Interviewer: How does a binder cover exposed hydrophobic side chains while accommodating the charges around them? That is the problem at this site on a hydrogenase maturation protease from Eubacteriales.

The target sequence is: MNVKIIAIGNPIMMDDGVGISVVKELEEWLIKKEIEIIIGETDMDYCMDYIVDGDFIIIIDATNLGYEPCHVTTCPIRELDDDYRSGYSQHEMSILKGLTLYRKKVEGYFIGIEINTIKYGFELSDILQRGFMCICDNVKEEINKILRGSINA

The starting minibinder, 85 residues long, is: SAARRAQYEELLAVAQGRLAKLAESDTAERAAVKELIRLLKKALNGPADDDPELIRQIEKAKKRLVYVVRKKFMGGRFHYKDPDQ

Modelled complex:
Amino acid sequence: MNVKIIAIGNPIMMDDGVGISVVKELEEWLIKKEIEIIIGETDMDYCMDYIVDGDFIIIIDATNLGYEPCHVTTCPIRELDDDYRSGYSQHEMSILKGLTLYRKKVEGYFIGIEINTIKYGFELSDILQRGFMCICDNVKEEINKILRGSINA
Amino acid sequence: SAARRAQYEELLAVAQGRLAKLAESDTAERAAVKELIRLLKKALNGPADDDPELIRQIEKAKKRLVYVVRKKFMGGRFHYKDPDQ
Repeated sequence: MNVKIIAIGNPIMMDDGVGISVVKELEEWLIKKEIEIIIGETDMDYCMDYIVDGDFIIIIDATNLGYEPCHVTTCPIRELDDDYRSGYSQHEMSILKGLTLYRKKVEGYFIGIEINTIKYGFELSDILQRGFMCICDNVKEEINKILRGSINA
Repeated sequence: SAARRAQYEELLAVAQGRLAKLAESDTAERAAVKELIRLLKKALNGPADDDPELIRQIEKAKKRLVYVVRKKFMGGRFHYKDPDQ
């Protein structure tokens, strides 16, 4: 089982880039856990070249689910195919559609980071900047939970 | 449309601000930002009617900028396991 992080986001749209920022901060920790890192482009075909059947994937992206900014949500990717898609980003829906289109047989989880501001800009909002290390700690904890539940099962 | 022009004005301001902060050595990002600025100015100085080809060019320039920023930001580490770490 190969564990892969897929970090997606748009770094010119402020908080929409938060998933990429978190994975960059956790990069050394992820590498020490032997987790491969894929940085998602806006073109889903690029990501599909790096995903193989039987991979275990963890998608990290921004959400607008109605929680407080900085809130971290975790759910299985199979649940994103249900009616609960409305608060998830367009990038996430694009990657899920790509997995279906390319017939990728993968398991995994989604980790969502609640946004404050989406508009043109190269930096996270002030709220996400102030909460950034807390976001990173929470994402790390969620990855640990996922790995304990999936690898030991 | 008026909504599209407002979005282009916002993006132009952000792109111009970014260009002013980029180091001279950031040649790829500077080139991508300059091209986006050029296209946005063309759209904003032109007819009020939307030009589909120009809109497509602007979207392509946005995607290129996103790509260049991601490569710079991640330092070339897009996909691999480092055996020495």

Designer: All structures here are models, and the binding effects estimated from them have not been tested experimentally.

Interviewer: The first trial changes binder arginine 18 to lysine and aspartate 82 to alanine. What happens?

Designer: Arg18, in helix 1, rests against target Phe122, while loop residue Asp82 has no stable contact. Predicted affinity holds level, so the parent sequence, the best so far, stays. Lys18 still meets Phe122, suggesting that another long, positive side chain can serve. Ala82 only grazes target Ile31 and Glu34.

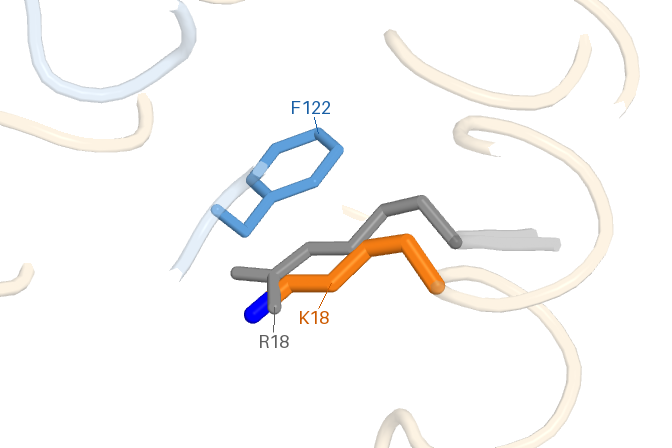
Arginine 18 to lysine beside target Phe122, with the old side chain gray, the new one orange and target residues blue. Here and below, any dashes link polar atoms that lie close in one sampled model; the text follows the consensus of the predictions, so the two can differ.

Interviewer: What about glutamate 29 to leucine?

Designer: Glu29, in helix 2, brushes target Phe122. The calculation disfavors the mutation. Leu29 has no lasting target contact, although binder Phe73 gains a backbone hydrogen bond to target Lys24. These contacts do not explain the loss.

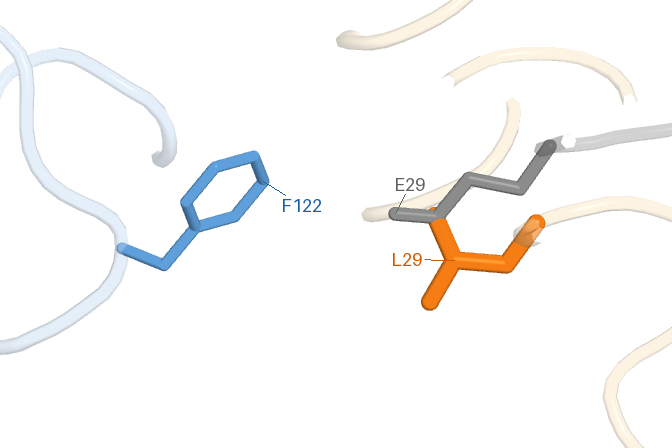
Glutamate 29 to leucine, with target Phe122.

Interviewer: And valine 66 to leucine, in helix 3?

Designer: Val66 sits against target Pro11 and Ile12. Predicted affinity falls sharply. The complex cannot be modeled reliably, perhaps because this spot has no room for a longer side chain.

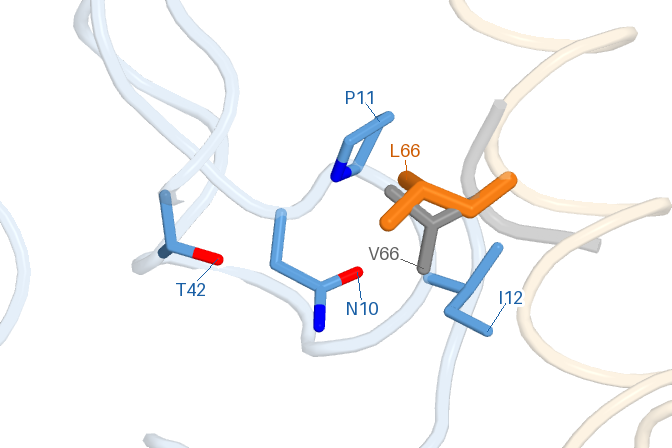
Valine 66 to leucine, with target Asn10, Pro11, Ile12 and Thr42.

Interviewer: What does glutamine 85 to methionine do?

Designer: Gln85 ends the binder and has no settled target contact. Predicted affinity is essentially unchanged. Methionine finds no partner either, which probably explains the indifference.

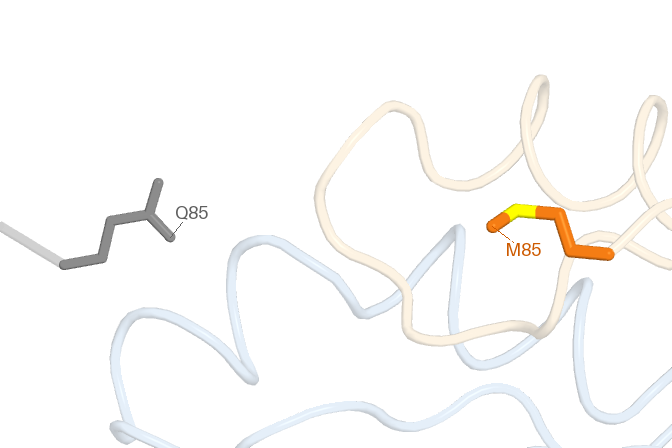
Glutamine 85 to methionine, with the old binder laid onto the new pose and no target residue near enough to draw.

Interviewer: How does glutamate 10 to leucine fare?

Designer: Glu10, in helix 1, lies against target Tyr120. Predicted affinity falls. Leucine keeps that contact, while binder Gln7 settles against Tyr120 and binder Tyr80 against target Glu41. Added contacts evidently need not help; this position may prefer a polar side chain.

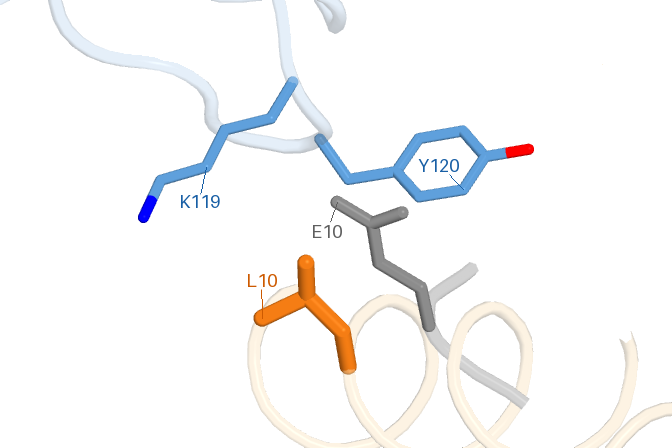
Glutamate 10 to leucine, with target Lys119 and Tyr120.

Interviewer: What of leucine 11 to tryptophan together with glutamate 29 to tryptophan?

Designer: Leu11, in helix 1, contacts target Tyr120, and Glu29 skims target Phe122. The pair is strongly disfavored by the calculation, and no trustworthy binding arrangement emerges. A bulky ring could crowd the interface, but neither mutation can be blamed alone.

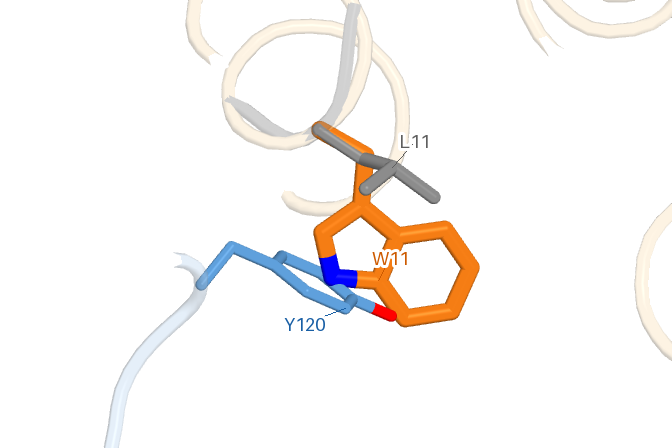
Leucine 11 to tryptophan near target Tyr120, with the variant laid onto the earlier pose.

Interviewer: And arginine 18 to alanine?

Designer: Arg18 leans on target Phe122. Predicted affinity drops steeply, leaving the binder's placement uncertain. Since lysine is tolerated, alanine probably lacks the necessary reach, charge or both.

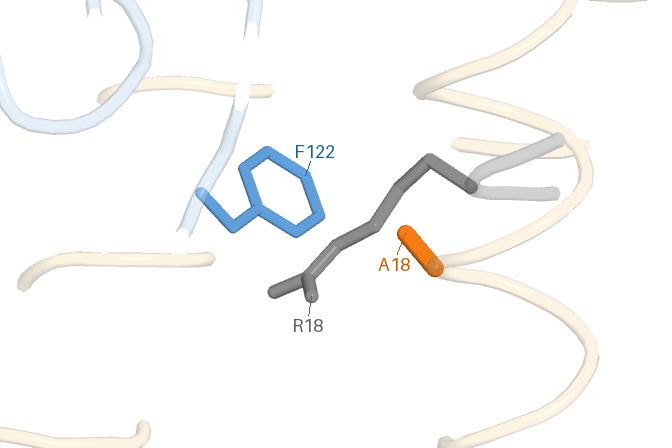
Arginine 18 to alanine, with target Phe122.

Interviewer: What happens with glutamine 7 to glutamate?

Designer: Gln7, in helix 1, only just reaches target Tyr120. Predicted affinity rises, and this becomes the parent sequence. Glu7 lies against Tyr120 and hydrogen bonds to it, plausibly because a carboxylate is a good acceptor for the tyrosine hydroxyl. Binder Phe73 also gains a backbone hydrogen bond to target Lys24.

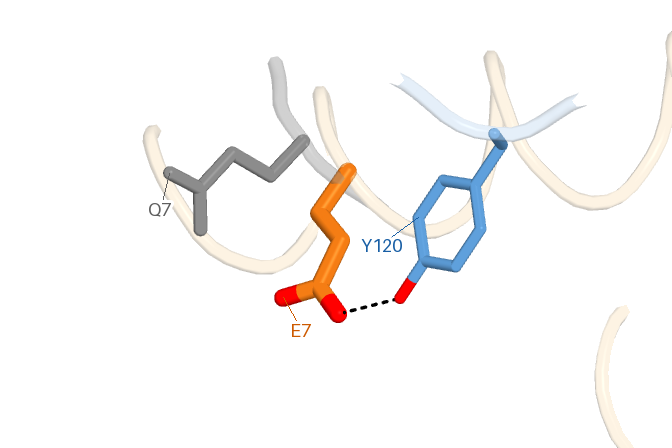
Glutamine 7 to glutamate, with target Tyr120.

Interviewer: How about arginine 18 to leucine?

Designer: This again replaces the arginine lying against target Phe122. The calculation heavily disfavors it and gives no dependable complex. Hydrophobicity alone seems insufficient: arginine and lysine share a length and positive charge that leucine and alanine lack.

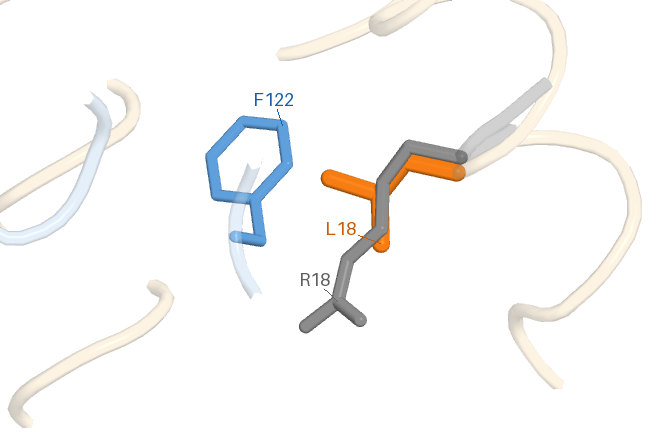
Arginine 18 to leucine, with target Phe122.

Interviewer: And leucine 11 to tyrosine?

Designer: Leu11 nestles against target Tyr120. There is a large fall in predicted affinity, with no reliable model of the contacts. Both variants with an aromatic residue here fare badly, suggesting limited space.

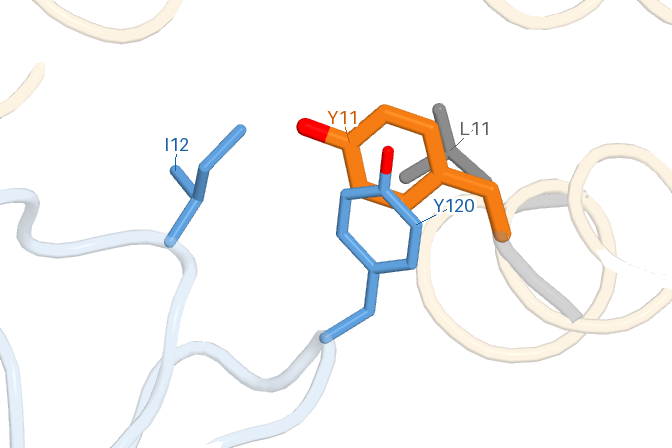
Leucine 11 to tyrosine near target Ile12 and Tyr120, with the variant laid onto the earlier pose.

Interviewer: What does phenylalanine 73 to methionine do?

Designer: Phe73, in helix 3, has that backbone hydrogen bond to target Lys24. The mutation is favored by the calculation and joins the parent sequence. Met73 contacts target Pro11 and Ile20, perhaps because a flexible chain fits there better than a rigid ring. Binder Met74 now reaches target Val23 and binder Lys81 reaches target Asp43, while binder Arg70 loses target Ile39.

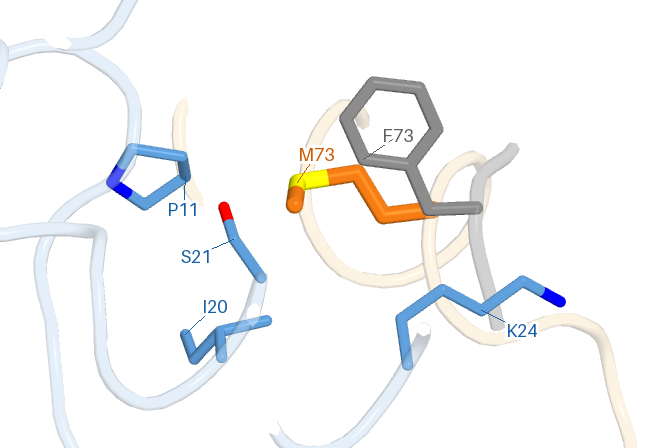
Phenylalanine 73 to methionine, with target Pro11, Ile20, Ser21 and Lys24.

Interviewer: What about glutamate 10 to asparagine?

Designer: Glu10 flanks target Tyr120. Predicted affinity hardly moves, so glutamate stays. Asn10 makes only glancing contact with Tyr120. Given the leucine result, polarity may matter more here than charge or close packing.

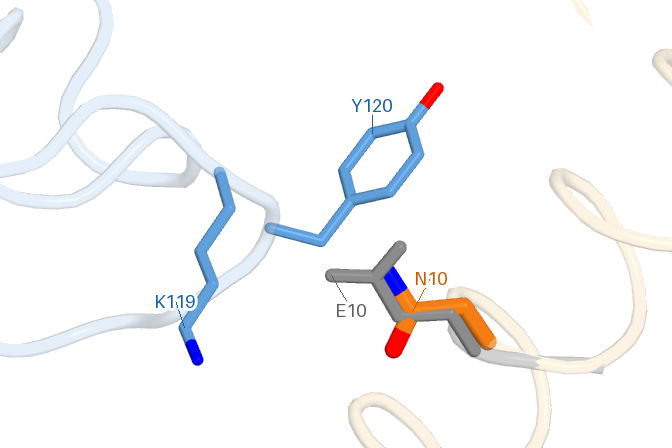
Glutamate 10 to asparagine, with target Lys119 and Tyr120.

Interviewer: How do leucine 65 to glutamine and methionine 74 to arginine fare together?

Designer: Both are in helix 3. Leu65 touches target Ile12 and Phe122, and Met74 touches target Ile20, Val23, Lys24 and Ile39. Predicted affinity plunges, and the binder cannot be placed with confidence. Burying polar or charged groups against these largely hydrophobic surfaces is probably costly, though the two effects cannot be separated.

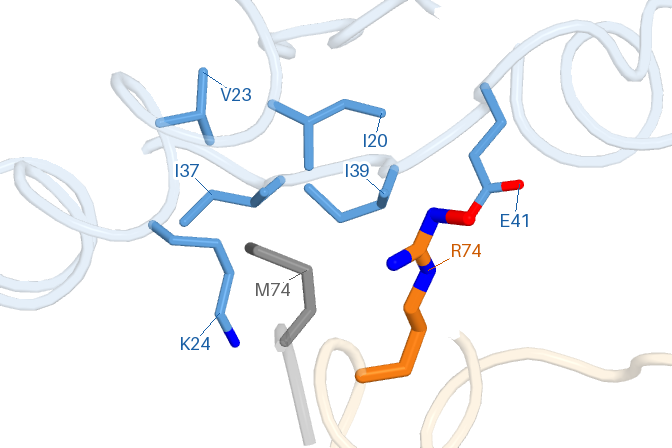
Methionine 74 to arginine, with target residues including Ile20, Val23, Lys24 and Ile39.

Interviewer: And methionine 74 to phenylalanine?

Designer: Met74 spans that same target patch around Ile20 and Ile39. The calculation shows no clear preference, so methionine remains. Phe74 keeps target Ile20, Lys24 and Ile39, suggesting that either hydrophobic side chain serves. Contact with target Pro11 is gained by binder Val66 and lost by binder Met73.

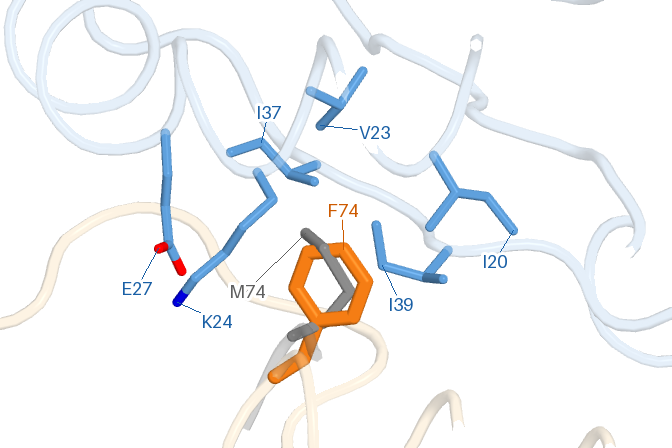
Methionine 74 to phenylalanine, with target residues including Ile20, Lys24 and Ile39.

Interviewer: What comes of arginine 70 to isoleucine with phenylalanine 78 to alanine?

Designer: Arg70, in helix 3, touches target Pro11, hydrogen bonds to the backbone of target Gly9 and forms a salt bridge with target Glu41. Loop residue Phe78 lies on target Glu27 and Ile37. Predicted affinity rises, and both mutations enter the parent sequence.

Ile70 covers target Pro11, Ile20 and Ile39, and Ala78 meets target Ile37 and Ile39. Binder Val66 and Arg77 pick up target Pro11 and Ile31 respectively, and binder His79 gains a hydrogen bond to target Glu36. Binder Met73 loses target Pro11, and binder Met74 loses target Ile20 and Val23. Isoleucine may avoid the cost of burying a charge, and alanine may let the loop settle closer, but the credit belongs to the pair.

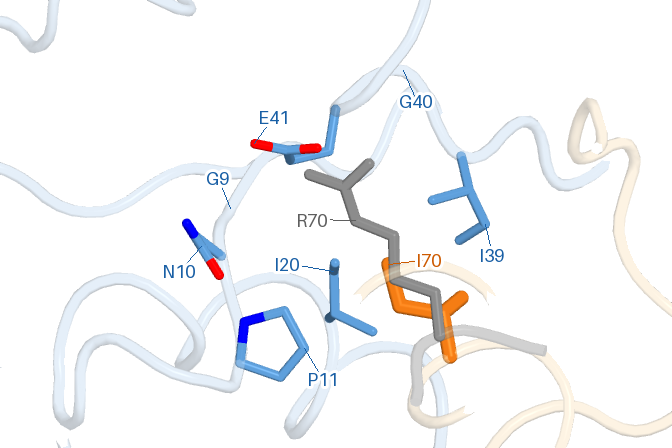
Arginine 70 to isoleucine, with target residues including Gly9, Pro11, Ile20, Ile39 and Glu41.

Interviewer: What about valine 69 to isoleucine?

Designer: Val69, in helix 3, contacts target Pro11 and Phe122. Predicted affinity stays about the same, and valine is retained. Ile69 keeps both partners, so the extra carbon seems merely tolerated, even though binder Lys62 now touches target Ile12 and binder Met73 touches target Lys24.

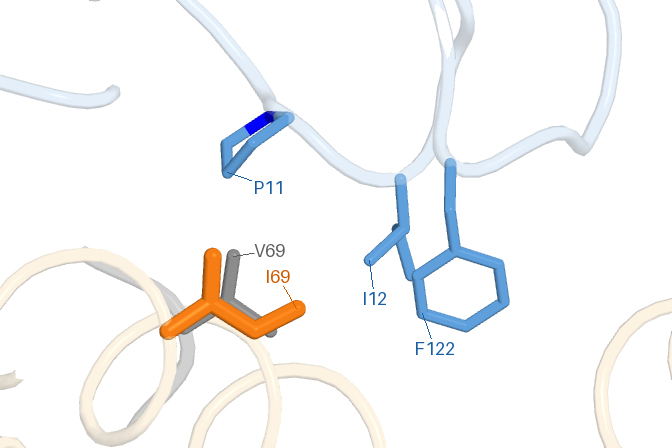
Valine 69 to isoleucine, with target Pro11, Ile12 and Phe122.

Interviewer: And leucine 54 to methionine?

Designer: Leu54, in helix 3, makes no persistent target contact. The calculation is indifferent, and the parent sequence stands. Met54 also stays off the target, which is probably why.

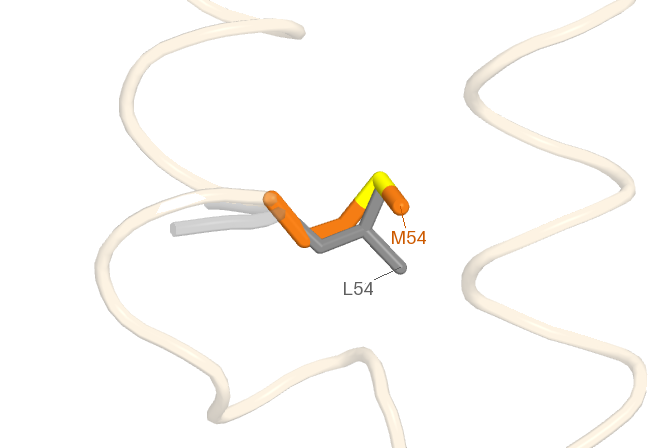
Leucine 54 to methionine, with no target residue near enough to draw.

Interviewer: Which design is best overall?

Designer: It carries glutamine 7 to glutamate, arginine 70 to isoleucine, phenylalanine 73 to methionine and phenylalanine 78 to alanine. Its predicted affinity is far above the start's, and its interface is modeled with confidence.

Its sequence is: SAARRAEYEELLAVAQGRLAKLAESDTAERAAVKELIRLLKKALNGPADDDPELIRQIEKAKKRLVYVVIKKMMGGRAHYKDPDQ

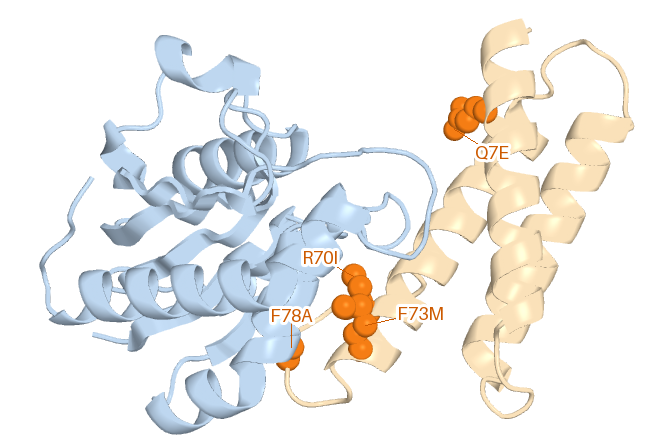
The final complex, with the target pale blue, the binder pale orange and side chains that differ from the start as orange spheres.

Interviewer: So what does this target want from a binder?

Designer: The predictions favor surrounding target Tyr120 with the binder's aliphatic Leu11 and Val14, hydrogen bonds from its Glu7 and Lys62, and a polar residue at position 10. Beside target Phe122, they favor a long, positive side chain at binder position 18.

Binder helix 3 supplies a hydrophobic face for target Pro11, Ile12, Ile20, Ile39 and Phe122: Leu65, a compact Val66, valine or isoleucine at 69, Ile70 and Met73, with methionine or phenylalanine alongside at 74. In the favored model, the binder loop has a small Ala78, His79 pairing its backbone with target Ile37 and Ile39, and Lys81 forming a salt bridge with target Asp43.

The predictions argue against leucine at binder positions 10, 18, 29 or 66, alanine at 18 and aromatic bulk at 11, and against making 65 and 74 polar together.